# Shaping a minibinder for a bacterial four-helix bundle

A helical surface that mixes aromatic rings with long, charged side chains poses a chemical problem: a binder must cover the nonpolar parts without leaving polar groups buried and unpaired. The target here, a four-helix bundle protein from a Gemmatimonadota bacterium, presents such a surface to a 91-residue minibinder. All structures and changes in binding described here are computed, not measured.

Target sequence: MLLTQSMNGTLVSMDSYRSLEAWKQAHAAVILAHKVTEGLKQSKYWAIFDQLRRAVISIEANIVEGYALQSQAQCLKHLWIAFGSAAESECLVRAVAELGYLDPSVTAELEVLLGGALRTLRGLLRNPPRNPHAPRTTHHARLVHAPRTTHV

Starting binder: DDDDDDDDDDGDDKFKEIFKVLKEFGTELVKKAKSPGIDITDIKQAIFLVAAMIDFLKDLDGDSEDVKDLIKFLKKQLKELKALLKKKLNS

Structure prediction before any mutation:
């Protein structure tokens, strides 16, 4: 969990990952999925809604974790986990829609958000962030991990 | 001084790191799935991720032998993961 604080620029800017479309779409999916399932307490719903909630949270958490890491390889691993969680979430939303457990307009909105997250995560996986220009503090931004003879 | 520029714009170098990570991560996922006391959920997650990696590589499209070789490698790992899941479910 990242701290979101308006401190005198002493943190890695919350805009570093908050400007990512993948994060925005994942975050919106987290909020929507939790709000629309919070009042559904029957036992037949618990397994699928619990799994859906965990899967959507996993998308957002792994984007944030991947973006905070200094190693491009470790960032990519977390982004792959986020991508897998997004695909799982989309599959679960489709199942929920086919079961008729949620209003069709709600599941359609979730599908749009998750489809967007999948598309934008694929873009990040093709052009992974370098992270050398997103420091935790303002006093050092040159954390270059790639040799100068290679270009990634 | 880290001022060497991006005089190499070849997309192959971008994909080289991505392919390296996919091969390493796929290997790690299989190794974890073989660990004593592994959870069925972790094996299912590994299967999901390796399948997603294969789908990603197929969408890259092209005649790249590196892409074809990596897909073959990951398909072998996926088959191994599915066999581990089946064994775990039957125990």
């Amino acid at each position: 969990m990242l701290l979101t604080q308006s401190m005198n620029g002493t943190l890695v800017s919350m805009d570093s990952y908050r400007s990512l479309e993948a994060w925005k779409q994942a975050h919106a999916a987290v909020i929507l999925a939790h709000k629309v399932t919070e009042g559904l307490k029957q036992s037949k719903y618990w397994a699928i809604f619990d799994q859906l909630r965990r899967a959507v949270i996993s998308i957002e958490a792994n984007i944030v974790e991947g973006y905070a890491l200094q190693s491009q390889a470790q960032c990519l691993k977390h982004l792959w986990i986020a991508f897998g969680s997004a695909a799982e979430s989309e599959c679960l939303v489709r199942a929920v829609a086919e079961l008729g457990y949620l209003d069709p307009s709600v599941t359609a909105e979730l599908e749009v958000l998750l489809g967007g997250a999948l598309r934008t995560l694929r873009g990040l996986l093709r052009n992974p962030p370098r992270n050398p220009h997103a420091p935790r503090t303002t006093h050092h931004a040159r954390l270059v991990h790639a040799p100068r003879t290679t270009h990634v | 001084d880290d001022d060497d520029d991006d005089d190499d714009d070849d997309g192959d170098d971008k994909f080289k790191e991505i392919f390296k990570v996919l091969k390493e991560f796929g290997t790690e996922l299989v190794k974890k799935a073989k660990s004593p006391g592994i959870d069925i959920t972790d094996i299912k997650q590994a299967i999901f991720l390796v399948a997603a990696m294969i789908d990603f590589l197929k969408d890259l499209d092209g005649d790249s032998e590196d892409v074809k070789d990596l897909i073959k490698f990951l398909k072998k790992q996926l088959k191994e993961l599915k066999a581990l899941l089946k064994k775990k479910l039957n125990s």

The binder starts with two helices against the target. From the first, Leu22 and Phe25 meet target Trp80, while Ile18 and Val21 add nonpolar contacts. From the second, Met53 and Phe56 also meet Trp80. Binder Glu28 forms a salt bridge with target Lys77, and binder Asp59 pairs with target Arg122 and Arg126.

Each step modifies the reference, meaning the best design so far, and is judged against it.

## Step 1: p.Phe25Leu

Predicted binding after p.Phe25Leu is worse than that of the reference. The phenylalanine, in the binder's first helix, lies against target Lys77, Trp80 and Ile81, whereas leucine reaches only Lys77, and the binder repositions. In this setting, the smaller side chain apparently covers the patch less well. The change is dropped.

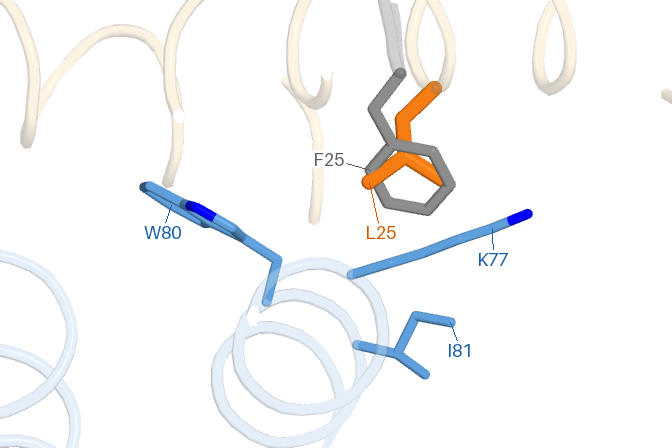
The p.Phe25Leu change beside target Lys77, Trp80 and Ile81, with the old side chain in gray, the new one in orange and target residues in blue. Each close-up shows one of several predicted models, with close polar atoms joined by dashes; the text follows the consensus of the predictions, so the two can differ.

## Step 2: p.Lys14Met, p.Asp59Gly and p.Leu60Met

With these changes applied, binding is expected to be greatly reduced. The new side chains cannot reproduce binder Lys14's hydrogen bond to target Asn127 or Asp59's salt bridges, and the Leu60 that touches target Arg126 is also replaced. No reliable binding arrangement emerges, and the individual effects cannot be separated. The reference stays.

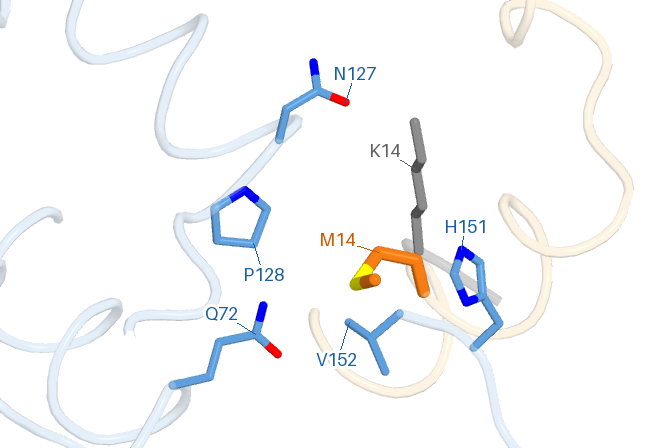
The p.Lys14Met change, superimposed on the earlier pose, near target Gln72, Asn127 and Pro128.

## Step 3: p.Asp2Thr, p.Asp4Leu and p.Phe56Leu

Modelled binding under these changes is severely impaired. The aspartates, in the binder's acidic N-terminal tail, have no lasting target contacts, but Phe56 sits among target Trp80, Arg122, Leu125 and Arg126. The variant cannot be placed with confidence and is discarded. Loss of the ring is a plausible cause, though not an isolated one.

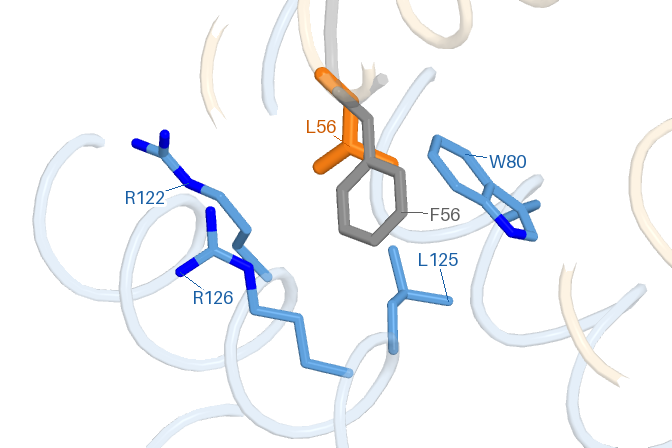
The p.Phe56Leu change, superimposed on the earlier pose, with target Trp80, Arg122, Leu125 and Arg126.

## Step 4: p.Phe56Tyr

Predicted binding after p.Phe56Tyr is far worse than that of the reference. Tyrosine adds only a hydroxyl, yet its position on the target becomes uncertain. Together with step 3, this suggests a site that needs a broad ring but lacks room or a partner for a polar tip. Phe56 stays.

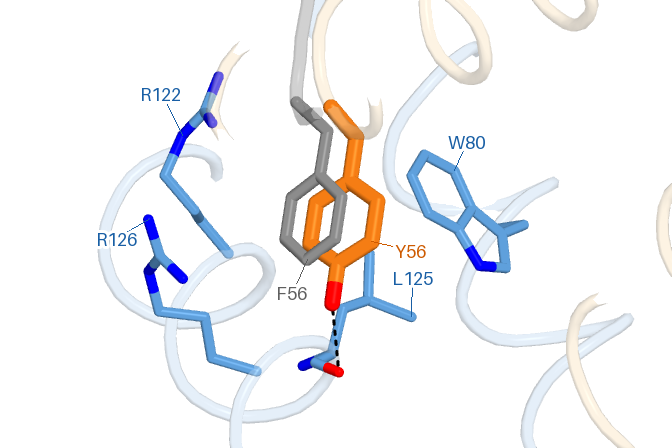
The p.Phe56Tyr change among target Trp80, Arg122, Leu125 and Arg126.

## Step 5: p.Asp6Ser, p.Asp13Phe and p.Asp59Leu

With this trio applied, computed binding is sharply reduced. Of these binder aspartates, only Asp59 has stable target partners, and leucine cannot pair with their positive charges. Removing acidic groups may weaken attraction to this arginine-rich region, but no dependable complex is available to inspect. None is retained.

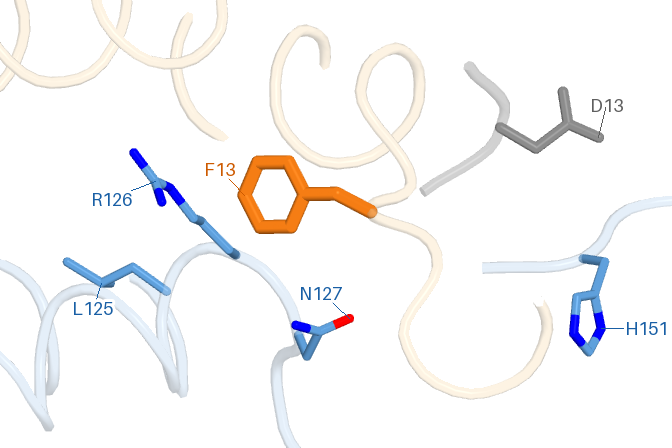
The p.Asp13Phe change, superimposed on the earlier pose, near target Leu125, Arg126, Asn127 and His151.

## Step 6: p.Asp4Gly, p.Asp6Gly and p.Leu22Pro

Binding under these changes is predicted to be heavily impaired. The tail positions remain unengaged, and binder Pro22 still touches target Trp80, but the binder moves and its Lys14 loses the hydrogen bond to target Asn127. Proline lacks a backbone amide hydrogen and may distort the first helix, although the glycines could contribute. The set is dropped.

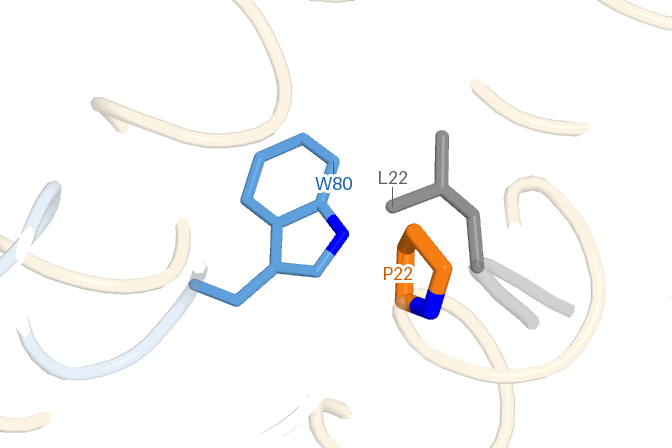
The p.Leu22Pro change beside target Trp80.

## Step 7: p.Leu60Met

Modelled binding after p.Leu60Met is much worse than that of the reference. Leucine, just beyond the binder's second helix, rests against target Arg126; methionine only grazes it, and the binder shifts. A branched side chain may support the arginine's hydrocarbon stem better than a flexible one. Leu60 stays, and its replacement could also help explain step 2.

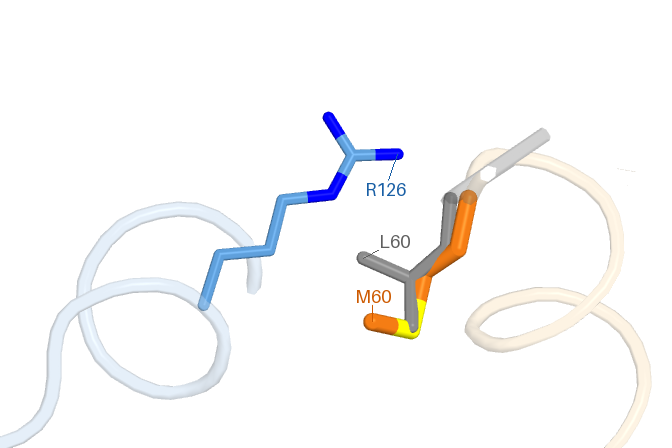
The p.Leu60Met change beside target Arg126, with the old binder superimposed on the new pose.

## Step 8: p.Asp13Ile, p.Glu17Gln and p.Glu28Trp

With these changes applied, expected binding falls steeply. All remove negative charge from the binder's first helix, where Glu17 brushes target Gln72 and Ala73, and Glu28 pairs with target Lys77. Trading that salt bridge for a bulky ring may be costly, but the complex is too uncertain to assign a cause. The reference stands.

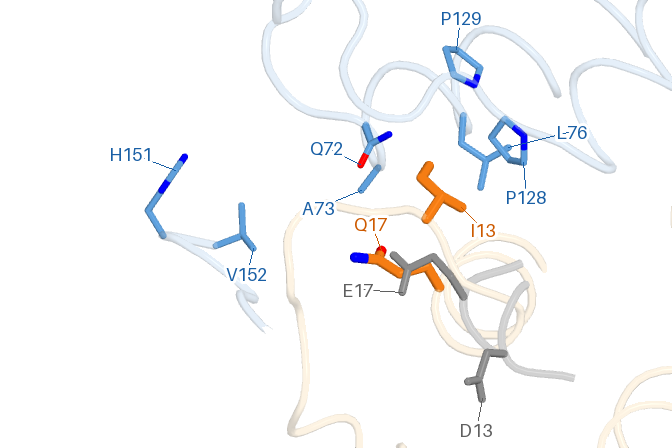
The p.Glu17Gln and p.Asp13Ile changes near target Gln72, Ala73, Leu76 and Pro128.

## Step 9: p.Phe25Gln

Predicted binding under p.Phe25Gln is severely impaired, and no convincing arrangement is found. A polar amide probably makes a poor cover for target Trp80, Ile81 and the stem of Lys77, which would explain why it fares worse than leucine in step 1. It is discarded.

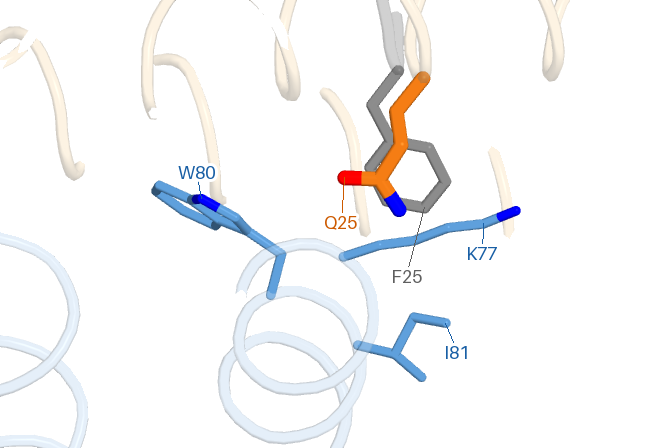
The p.Phe25Gln change facing target Lys77, Trp80 and Ile81.

## Step 10: p.Asp13Phe

Computed binding after p.Asp13Phe is worse than that of the reference. The binder's aspartate has no persistent partner, whereas phenylalanine meets target Gln72 as the binder repositions. The added contact does not explain the decline; lost charge or the altered placement might. Asp13 stays.

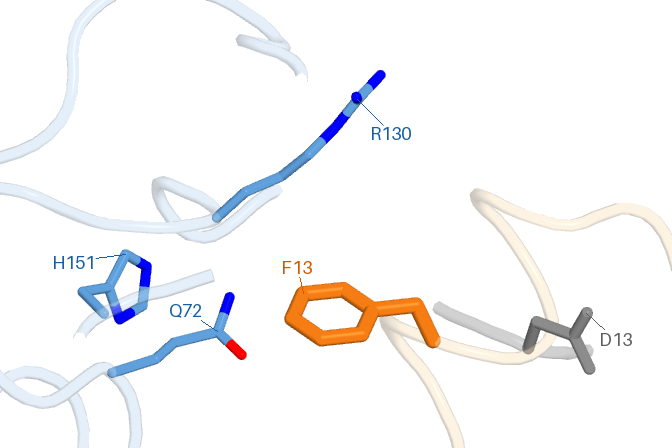
The p.Asp13Phe change near target Gln72, Arg130 and His151.

## Step 11: p.Ile18Ser, p.Leu22Met and p.Leu49Gln

With these changes applied, binding is predicted to be enhanced. Binder Ile18 lies against target Arg126 and Pro128, whereas Ser18 lightly touches Leu76 and Trp80. Met22 preserves the contact with Trp80. In the second helix, Leu49 only skims target Trp80, Ile81 and Gly84, but Gln49 hydrogen-bonds to the Trp80 backbone.

The binder also resettles, bringing its Phe15 against target Arg126 and its Glu17 against Gln72 and Leu76. The smaller serine may permit this movement while glutamine anchors it, but no change can be credited alone. This variant becomes the reference.

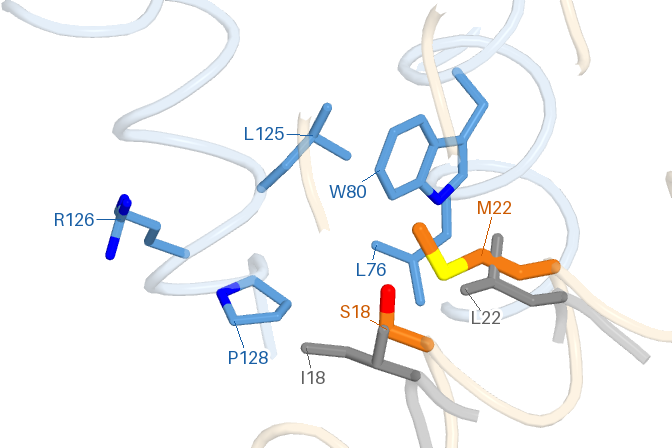
The p.Ile18Ser and p.Leu22Met changes with target Leu76, Trp80, Arg126 and Pro128.

## Step 12: p.Asp59Asn

Modelled binding under p.Asp59Asn is impaired. The binder's backbone still hydrogen-bonds to target Arg126, but the salt bridge with Arg122 disappears, as does binder Glu17's contact with target Gln72. Because asparagine is close to aspartate in shape, charge is the likely difference. Asp59 stays.

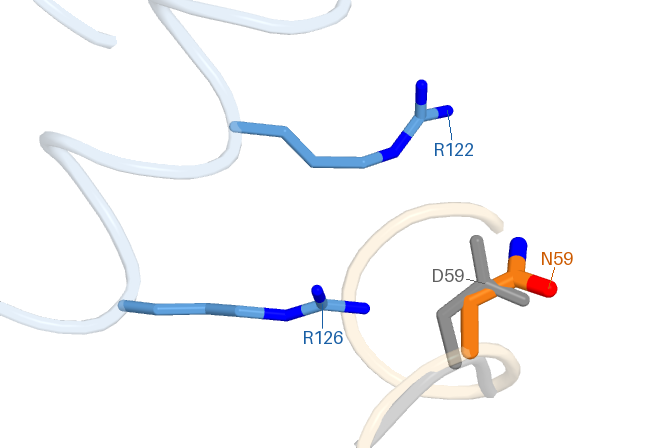
The p.Asp59Asn change beside target Arg122 and Arg126, with the old binder superimposed on the new pose.

## Step 13: p.Asp3His

Predicted binding after p.Asp3His is on par with that of the reference. Neither side chain holds a consistent target contact from this position in the binder's tail, which fits the neutral outcome. The change is not adopted.

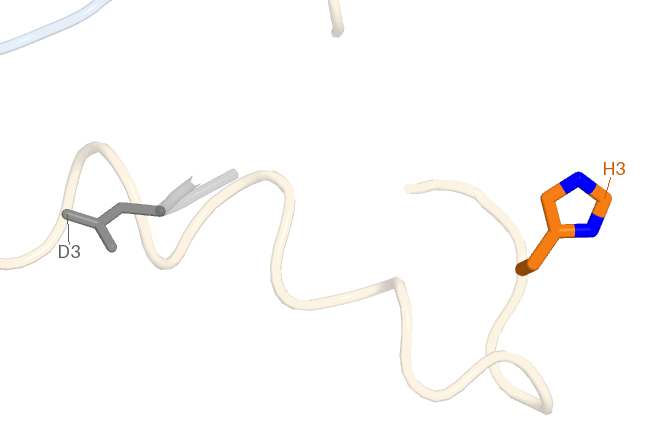
The p.Asp3His change, with the old binder superimposed on the new pose and no target residue close enough to draw.

## Step 14: p.Phe25Leu

With p.Phe25Leu applied to the present reference, computed binding is greatly enhanced. Of the ring's partners, target Lys77, Trp80 and Ile81, leucine keeps only Ile81, while binder Lys14 gains contact with target Pro128.

The same change is unfavorable in step 1, where leucine meets Lys77 instead. The changes from step 11 have presumably repositioned the helix so that a compact nonpolar side chain fits better. A substitution's value can thus depend on its neighbors. This variant becomes the reference.

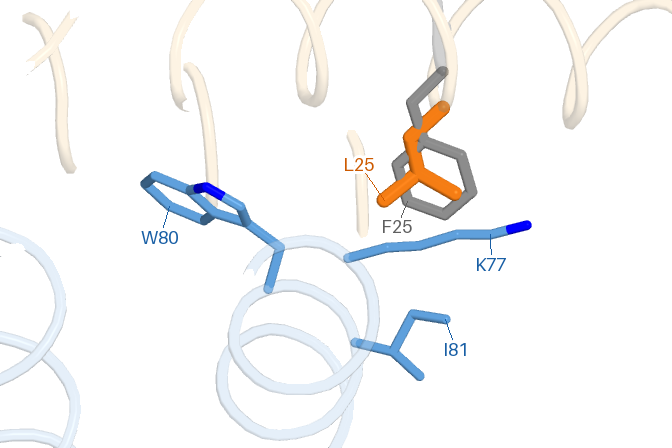
The p.Phe25Leu change with target Lys77, Trp80 and Ile81.

## Step 15: p.Asp9Ala, p.Gln49Glu and p.Asp59Pro

Binding under these changes is expected to be impaired. Binder Ala9 and Pro59 lose the salt bridges to target Arg130 and Arg122, respectively. Glu49 touches target Ile81 but, lacking glutamine's side-chain donor, gives up the hydrogen bond to the Trp80 backbone.

As the binder moves, its Leu25 gains target Lys77, but its Lys14 loses a hydrogen bond to the Arg126 backbone and its Phe15 leaves Pro128. Any of these losses could contribute, and the set is dropped.

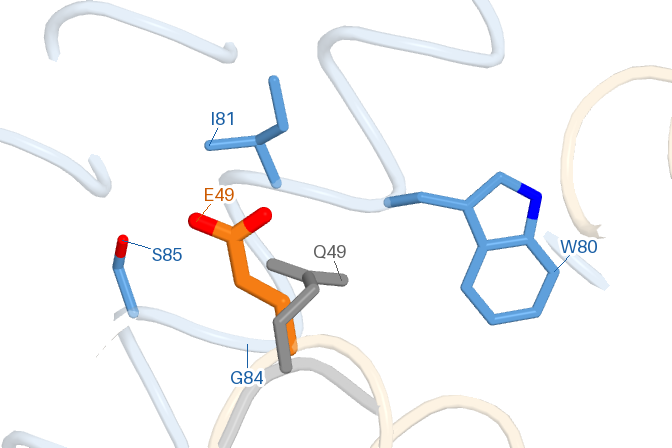
The p.Gln49Glu change near target Trp80, Ile81, Gly84 and Ser85.

## The resulting design

The best design comes from step 14 and carries p.Ile18Ser, p.Leu22Met, p.Phe25Leu and p.Leu49Gln. Its predicted binding is far better than that of the starting binder, and its interface is modelled with confidence.

Final binder: DDDDDDDDDDGDDKFKESFKVMKELGTELVKKAKSPGIDITDIKQAIFQVAAMIDFLKDLDGDSEDVKDLIKFLKKQLKELKALLKKKLNS

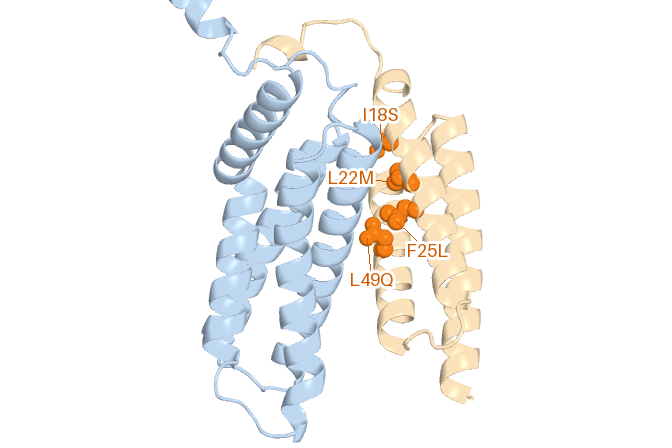
The final complex, with the target in pale blue, the binder in pale orange and side chains that differ from the start as orange spheres.

## What this target wants

The predictions favor nonpolar cover for target Trp80, supplied by binder Met22, Met53 and Phe56, alongside hydrogen bonds from Ser18 to that residue and from Gln49 to its backbone. With Ser18, Met22 and Gln49 present, they prefer leucine at binder position 25, against target Ile81; in the starting setting, they prefer phenylalanine.

Around target Arg126, the favored design has phenylalanine at binder positions 15 and 56, leucine at 60 and a hydrogen-bonding lysine at 14. Binder Val21, Phe48 and Ala52 extend the nonpolar surface but are never varied. Acidic side chains complete the interface: binder Asp59 pairs with target Arg122, Glu28 with Lys77 and Asp9 with Arg130. Binder Asp3 also reaches target Arg136 in the final model, though step 13 suggests it is dispensable.

The predictions argue against tyrosine at binder position 56, methionine at 60, phenylalanine at 13, loss of charge at 59 and, at least in the starting setting, glutamine at 25. Leucine at 56, proline at 22 and glutamate at 49 also warrant caution, although each appears only alongside other changes.